Student: What is the target, and where does the antibody sit?

Tutor: It is oxidoreductase ylbE from Candidatus Burkholderia verschuerenii, possibly just one domain. The site is an exposed strand with neighboring helices and loops. These structures and their effects on binding are computed estimates, untested by experiment.

Student: Here is the target: MSSMKVLLIGAHGRTGRLIARRLHEQAVPFRALLRKSAHKSEFAAMGAEIVLGDLTHDFSHAFDDITHVVYAAGSAETEGVLQEREIDRDAVMRTADYAKRRRVHQLIVVSALSAYHPERNPLSLRH

And the starting Fv, numbered sequentially along each chain: VH: EVQLQESGAELMKPGASVKISCKATGYTLYHYFFEWIKQRPGHSLEWIGEIDPGYGETYYNEKVKGKVTFTADASSNTAYMQLSSLTSEDSAVYYCARSITYLLYWGQGTTLTVSS VL: DIELTQSPATLSVTPGDSVSLSCRASQSVSTNLHWYQQKSHESPRLLIKYATTLESGIPSRFSGSGSGTDFTLSINSVETEDFGVYFCQQGSSYPYTFGGGTKLDIK

Modelled complex:
């Protein structure tokens, strides 16, 4: 437990917020990758480390000292399904590559697209 | 290797303005929040505020609103703090620091002396 | 603003002694409380993050405990390089704040 550090990608989405709250409730240390500072105080209050990044660019800095990665980006907010599908694939592949290079113990992919296309979520946890 | 290099010591007159720089090496400035901290001689550390250097969004301690302005330049990987309308109460060491809510990397400090 | 109160203000000890430094928050900061050491004419150095997690490269004689409002930094068997001022800092909510510091002096 105390050696575990979770990277939460997609923290500001609906699913991501639920995961963040659960991590906080279970006293699991975690880092949130945020695109903008607008959500910082919400996650800081949960004890999260906060780093900034855009999934369409290099975000490998988020993986420093991380043991587990939870990818929850691309939750359906109504109008963005097609864009989320393309970004999710490239972003998920980058995430897997960074996780492999940093020898992350486990990568879990959970997204709204996974709920619509379950064959595209090979490592999902119970949610 | 991550380093934050601040600009050199400043001796200023009351009423002047000064701009302190903090150059980051070993990482990309806009990947992290960037903090500024003041320490008067014999006093504790005071958080001045922070900047999101990628978007330029800033958060100032209410105690220093109107006194300080933060900026950042992605091309030079450098953050700046400008202090205006200097008084003797602005005499302090000013630190920059990289943040992910705690402050692992600190600049070496810039000493500002304001005397008439 | 969340006020952090550190005690004692000064602690005089002999190398080899073990000490505990207190930081009390005016309201809960959960575990978002960090400890720094500052030696004369130097920048602060992070020791403990999130109340209990030792930063890489910090000697194991340092440890932290607490959550909510009451936090403790412990130094087991103080060494001569440990003398200086210790600060706690909360990152739970704006404005971020520091404690007033505890000076650890040689007796």
């Amino acid at each position: 437990m105390s050696s575990m550090k979770v990277l939460l990608i997609g923290a500001h989405g609906r699913t991501g917020r639920l995961i963040a709250r659960r991590l906080h409730e279970q006293a699991v240390p975690f880092r949130a990758l945020l695109r903008k500072s607008a959500h910082k105080s919400e996650f800081a209050a949960m004890g999260a480390e906060i780093v900034l990044g855009d999934l369409t660019h290099d975000f490998s800095h988020a993986f420093d000292d991380i043991t587990h990665v939870v990818y929850a980006a691309g939750s359906a907010e109504t109008e963005g399904v097609l864009q989320e599908r393309e970004i999710d694939r490239d972003a998920v592949m980058r995430t897997a590559d960074y996780a492999k290079r940093r020898r992350v113990h486990q990568l879990i992919v959970v997204s709204a697209l996974s709920a619509y296309h379950p064959e595209r979520n090979p490592l999902s946890l119970r949610h | 290797e991550v380093q934050l290099q601040e600009s050199g010591a400043e001796l200023m007159k009351p009423g002047a303005s000064v701009k302190i720089s903090c150059k980051a090496t070993g990482y990309t400035l806009y990947h992290y929040f960037f903090e500024w901290i003041k320490q008067r001689p014999g006093h504790s550390l005071e958080w001045i505020g922070e900047i999101d250097p990628g978007y330029g969004e800033t958060y100032y301690n209410e105690k220093v609103k109107g006194k300080v302005t933060f900026t950042a330049d992605a091309s030079s990987n450098t953050a700046y703090m400008q202090l205006s309308s200097l008084t003797s109460e602005d005499s302090a060491v000013y630190y920059c620091a990289r943040s992910i809510t705690y402050l692992l990397y600190w600049g070496q400090g810039t000493t500002l002396t304001v005397s008439s | 603003d969340i006020e952090l109160t550190q005690s004692p203000a000064t602690l005089s000890v002999t190398p080899g002694d073990s000490v505990s430094l207190s930081c009390r928050a005016s309201q809960s900061v959960s575990t978002n409380l960090h400890w720094y050491q500052q030696k004369s004419h130097e920048s602060p150095r992070l020791l403990i993050k999130y109340a209990t997690t030792l930063e890489s490269g910090i000697p194991s004689r340092f440890s932290g405990s607490g959550s909510g409002t009451d936090f403790t930094l412990s130094i087991n068997s103080v060494e001569t390089e440990d003398f200086g001022v210790y600060f706690c800092q909360q990152g739970s909510s704006y404005p971020y704040t520091f404690g007033g510091g505890t000076k650890l002096d040689i007796k």

What happens with VH His31Val, Tyr59Val and Ile100His?

Tutor: VH His31 hydrogen-bonds to target His61 and the Leu52 backbone. VH Tyr59 grazes target Ser37 and Ala38, while VH Ile100 rests against target Glu49 and Ile50, pairing backbones with the latter. This variant ranks far below the start, which remains the incumbent, our best so far. No reliable pose emerges; disturbed strand contacts may be responsible, but no mutation can be singled out.

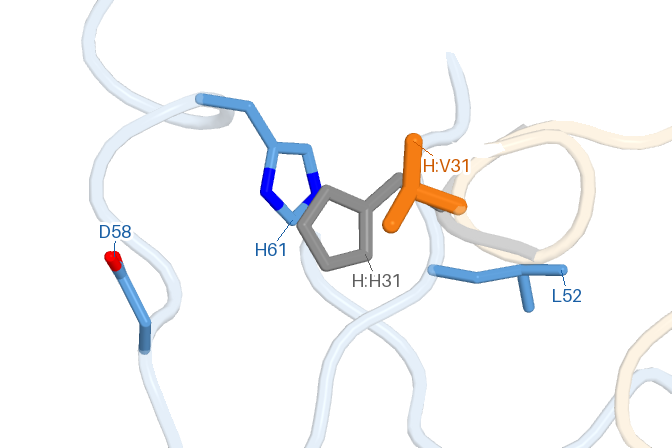
VH His31Val is shown near target Leu52, Asp58 and His61, with the old side chain gray, the new orange and the target blue. Throughout, dashed lines are the polar contacts of just the one model drawn; some don't hold up in repeat predictions, and the text doesn't count them.

Student: And VH Tyr32Lys?

Tutor: The tyrosine lies against target Val51 and His61. Predicted affinity falls sharply, with no dependable pose. A flexible, charged lysine probably cannot replace the ring's broad packing surface.

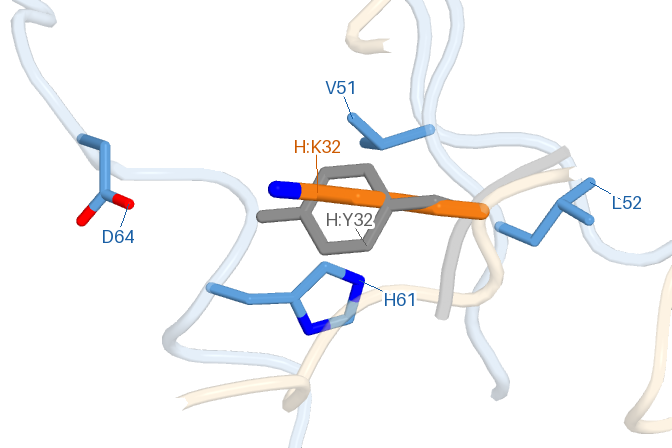
VH Tyr32Lys is overlaid on the earlier pose beside target Val51, Leu52, His61 and Asp64.

Student: What about VH Tyr102Gly?

Tutor: This tyrosine packs against target Glu49 and hydrogen-bonds to it. The variant is far less likely to bind, by the model, and its placement is uncertain. Removing the side chain presumably sacrifices both interactions.

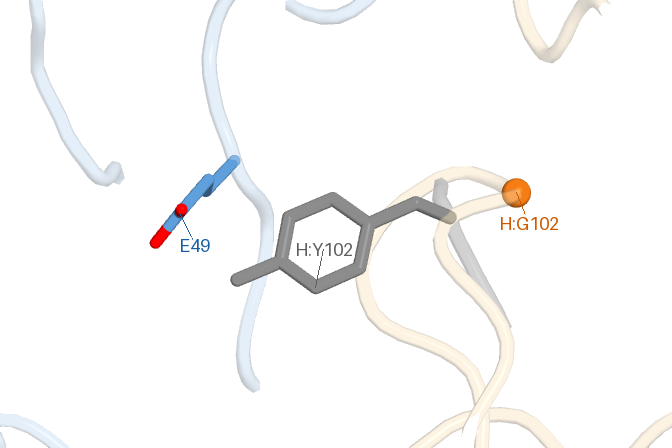
VH Tyr102Gly appears beside target Glu49.

Student: Suppose VH Glu50Val comes with VL Ser30Lys?

Tutor: VH Glu50 forms a salt bridge with target Lys40; VL Ser30 brushes target His24 and Ala45. The pair is predicted to weaken binding greatly. Without a trustworthy pose, I can only suspect the cost of taking away Lys40's charge partner.

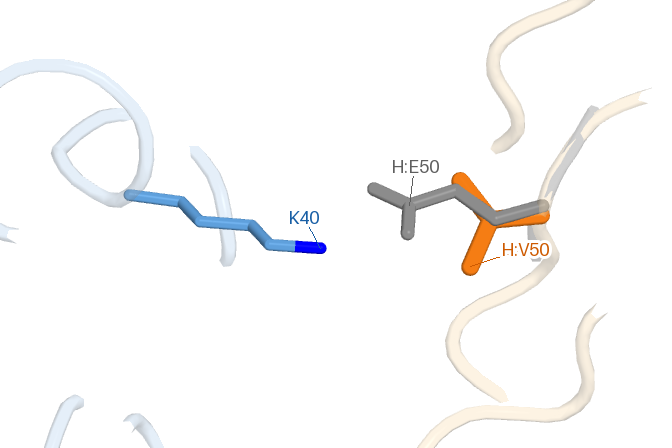
VH Glu50Val is overlaid on the earlier pose near target Lys40.

Student: How about VH Glu57Lys, Tyr59Phe and Tyr102Phe?

Tutor: VH Glu57 hydrogen-bonds to target Ser37, which VH Tyr59 skims, and VH Tyr102 bonds to target Glu49. This variant ranks much lower and has no clear pose. Phenylalanine lacks tyrosine's hydroxyl, and the new lysine may be unwelcome near target Lys36 and Lys40; either could matter.

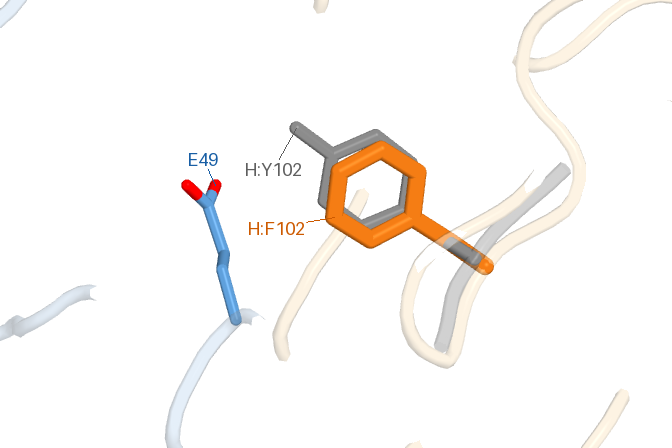
VH Tyr102Phe is overlaid on the earlier pose beside target Glu49.

Student: What do VH Tyr30Thr, VH Leu103Tyr and VL Thr31Arg do?

Tutor: VH Tyr30 lightly touches target Leu52; the others have no lasting contact. Predicted affinity rises, and all three enter the incumbent. VH Thr30 still grazes Leu52, VH Tyr103 just reaches target Glu49, and VL Arg31 finds no steady partner. VH Asp52 moves from target Leu52 to Ser37, and VH Thr101 replaces VH Ile100 in bonding to the target Ile50 backbone. The benefit may therefore be indirect.

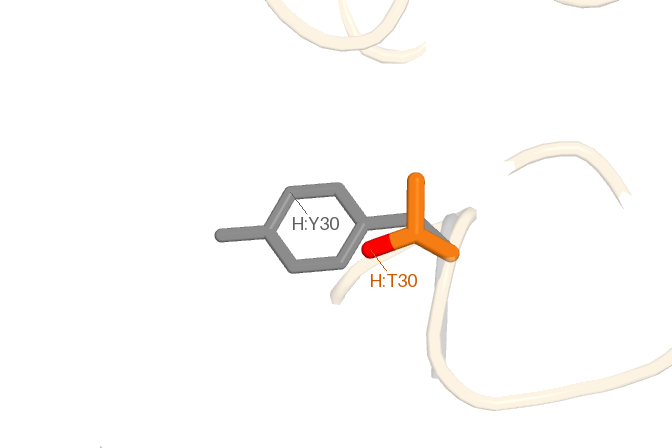
VH Tyr30Thr is shown with no target residue close enough to draw.

Student: And VL Gly91Ser?

Tutor: The glycine makes no consistent target contact, yet the mutation is predicted to be very harmful, leaving no credible pose. Contacts don't explain this; perhaps the loop needs glycine's small size or flexibility.

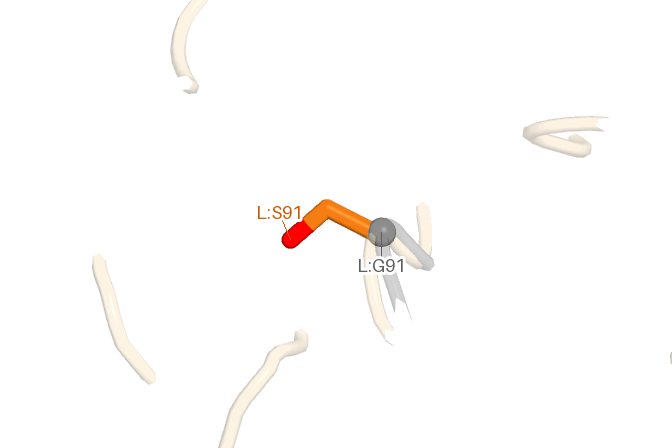
VL Gly91Ser is overlaid on the earlier pose, with no target residue nearby.

Student: What about VH Leu104Gly?

Tutor: The leucine has no steady target contact either. This variant ranks higher and becomes the incumbent. The glycine stays off the target, but the pose shifts: VH Glu35 gains a salt bridge to target Lys40, VH Glu50 packs against that lysine, and VH Ile100 regains its backbone bond to target Ile50. Hydrogen bonds from VH Asp52, Thr101 and Tyr102 to target Ser37, Ile50 and Ala48, respectively, disappear. A more pliable loop may let the Fv settle around Lys40.

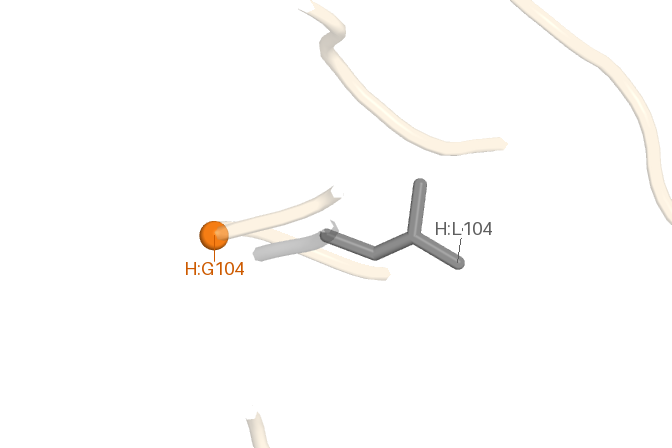
VH Leu104Gly appears without any nearby target residue.

Student: And VL Thr52Ser?

Tutor: The threonine doesn't steadily engage the target. The mutation is predicted to be harmless, with no real gain, so the incumbent stays. Serine is equally uninvolved, suggesting the methyl group matters little.

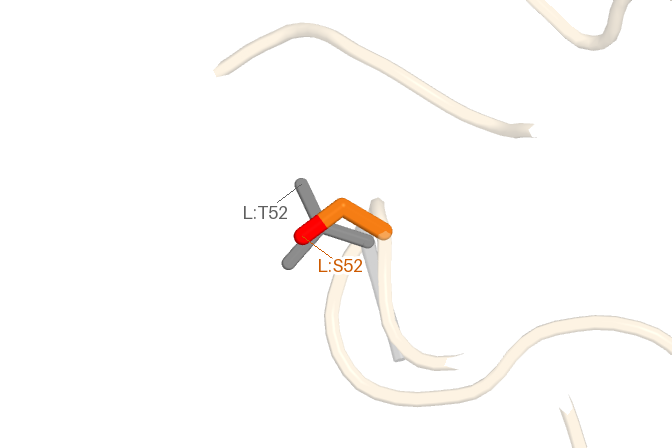
VL Thr52Ser is shown with no target residue in range.

Student: What does VH His31Pro do?

Tutor: The histidine holds target His61 and pairs backbones with target Leu52. Predicted affinity falls steeply, and the pose is unresolved. Proline lacks both the imidazole and a backbone NH, and may distort the pairing.

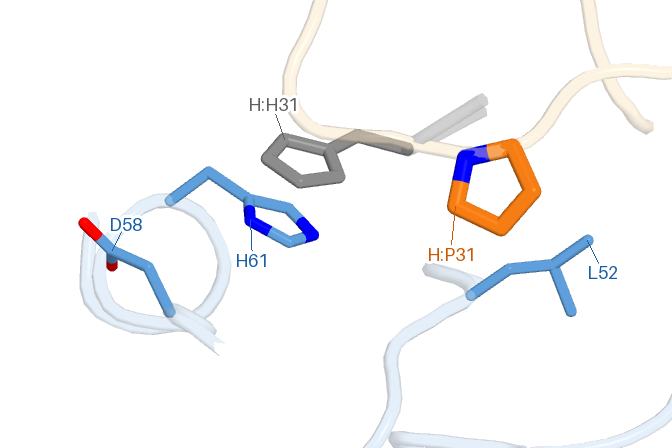
VH His31Pro appears with target Leu52, Asp58 and His61.

Student: How about VH Tyr32Leu with VL Ser30Ala?

Tutor: The tyrosine covers target Val51 and His61; the serine skims target His24 and Ala45. The variant ranks far lower, without a convincing pose. Since lysine also fares badly at VH 32, the aromatic ring may be needed, though the alanine's effect isn't isolated.

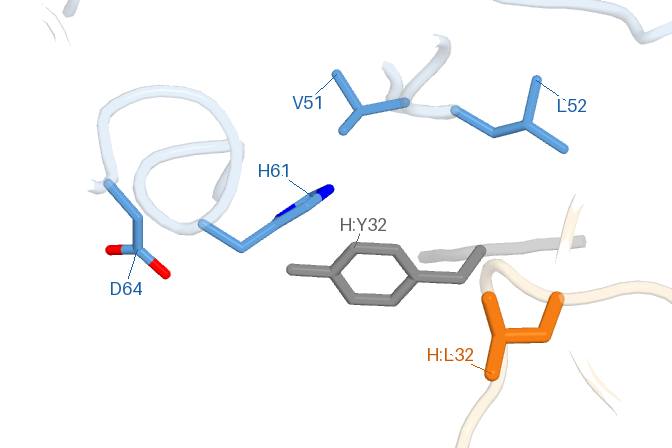
VH Tyr32Leu is shown near target Val51, Leu52, His61 and Asp64.

Student: And VH Glu57His with VL Val29Ile?

Tutor: The glutamate hydrogen-bonds to target Ser37; the valine has no regular contact. Together the mutations are predicted to strengthen binding, and both join the incumbent. VH His57 only grazes Ser37, and VL Ile29 remains uninvolved. VH Thr101 now packs against target Ile50, while VL Asn32 switches its hydrogen bond from the backbone of target Ala44 to that of Ala45. Subtle repositioning may explain the gain, but neither mutation earns sole credit.

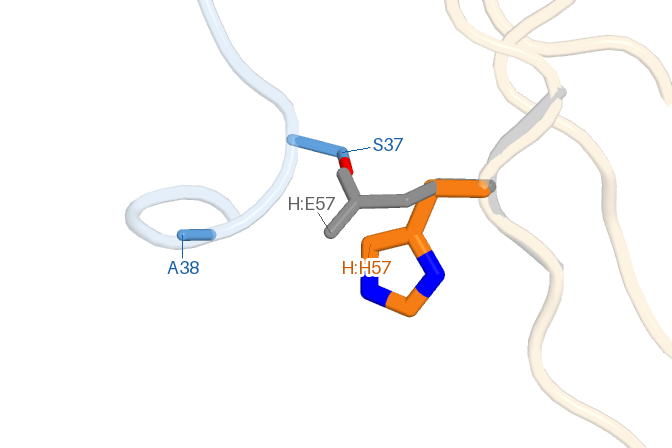
VH Glu57His appears beside target Ser37 and Ala38.

Student: What does VH His31Pro do in this background?

Tutor: The histidine still engages target Leu52 and His61. Binding is again much less likely, by the model, with no settled pose. The problem seems local to this position.

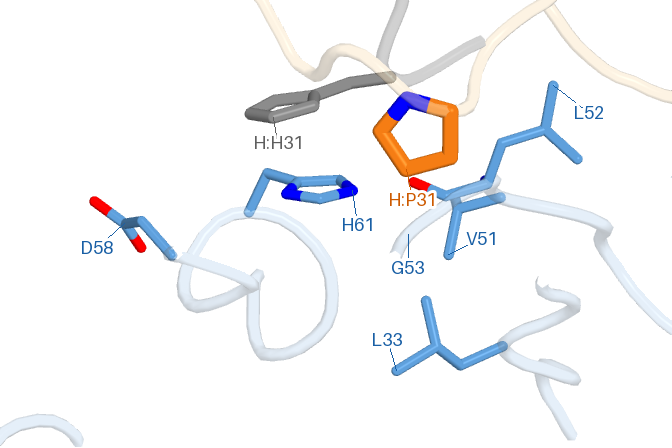
VH His31Pro is overlaid on the earlier pose near target Val51, Leu52, Asp58 and His61.

Student: And VH His31Pro together with VH Phe33Arg and VL Ser30Thr?

Tutor: Besides the histidine's contacts, VH Phe33 nestles among target Ser37, Lys40, Ile50 and Leu52, and VL Ser30 brushes target His24. The combination ranks far lower and cannot be placed reliably. Proline alone could account for that, although arginine would also put positive charge beside Lys40.

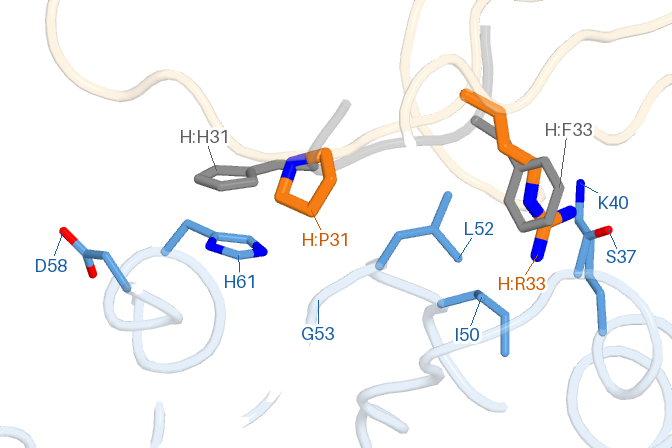
VH Phe33Arg and His31Pro are overlaid on the earlier pose near target Ser37, Lys40, Ile50, Leu52 and His61.

Student: What about VH His57Asp with VL Thr52Ser?

Tutor: The histidine just reaches target Ser37; the threonine has no stable partner. Predicted affinity is about unchanged, and neither mutation is kept. Aspartate restores a hydrogen bond to Ser37, so that bond apparently adds little, perhaps because water competes for it.

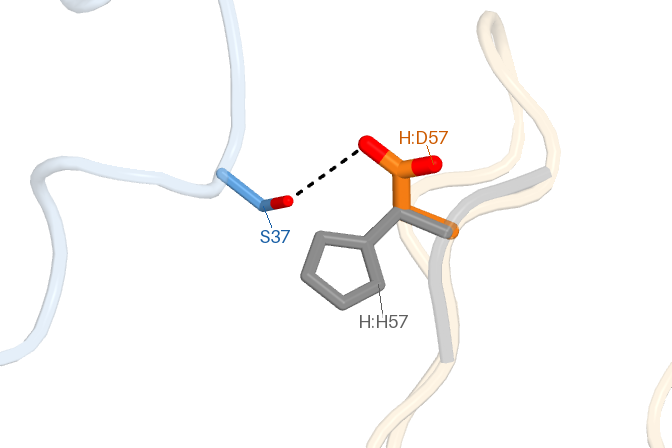
VH His57Asp is shown beside target Ser37.

Student: And VH Tyr55Asn, Ser99Ile and Tyr102Arg?

Tutor: VH Tyr55 skims target Arg35 and Lys36, VH Ser99 grazes target Lys40 and Ile50, and VH Tyr102 holds target Glu49. The set is predicted to be very harmful, and no firm pose results. Arginine could in principle pair with Glu49, but may miss the ring's packing; isoleucine might also crowd Lys40.

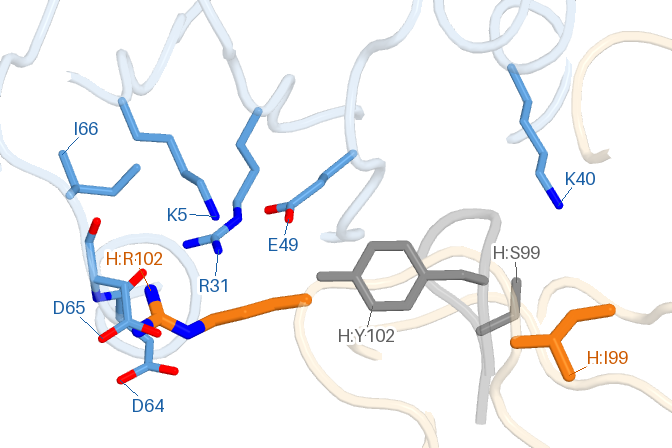
VH Tyr102Arg and Ser99Ile are overlaid on the earlier pose near target Lys5, Arg31, Lys40 and Glu49.

Student: How about VH Tyr102Met with VL Tyr96Pro?

Tutor: Each tyrosine packs and hydrogen-bonds, VH Tyr102 with target Glu49 and VL Tyr96 with target Lys40. The variant ranks much lower, its pose uncertain. Neither replacement offers a hydroxyl or aromatic ring, so both contacts probably suffer.

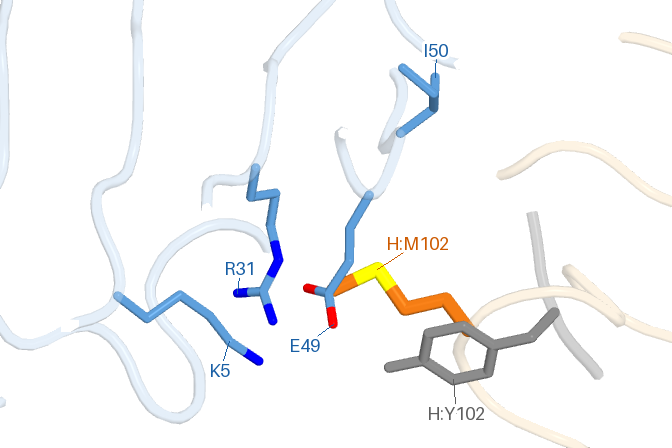
VH Tyr102Met is overlaid on the earlier pose near target Lys5, Arg31, Glu49 and Ile50.

Student: Which design is best overall?

Tutor: The incumbent carrying VH Tyr30Thr, Glu57His, Leu103Tyr and Leu104Gly, plus VL Val29Ile and Thr31Arg. It ranks far above the start, with a confidently predicted interface: VH: EVQLQESGAELMKPGASVKISCKATGYTLTHYFFEWIKQRPGHSLEWIGEIDPGYGHTYYNEKVKGKVTFTADASSNTAYMQLSSLTSEDSAVYYCARSITYYGYWGQGTTLTVSS VL: DIELTQSPATLSVTPGDSVSLSCRASQSISRNLHWYQQKSHESPRLLIKYATTLESGIPSRFSGSGSGTDFTLSINSVETEDFGVYFCQQGSSYPYTFGGGTKLDIK

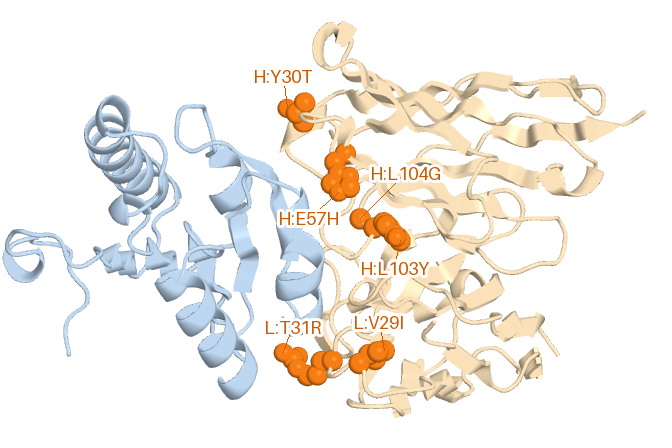
The final complex shows the target in pale blue and the binder in pale orange, with side chains that differ from the start as orange spheres.

Student: So what does this target want from a binder?

Tutor: The predictions favor backbone pairing with its strand, through VH His31 at target Leu52 and VH Ile100 at target Ile50. They favor rings alongside: VH His31 and Tyr32 against target His61, VH Phe33 between helix and strand, and VH Tyr102 and VL Tyr50 at target Glu49. Around target Lys40, they favor the acidic VH Glu35 and Glu50, with VL Tyr96.

The predicted gains come from mutations outside that core, including glycine at VH 104, while VH 57 accepts histidine or an acid. Avoid proline at VH 31, lysine at VH 32 and serine at VL 91, and be wary of replacing VH Tyr102 or removing the partners of target Lys40.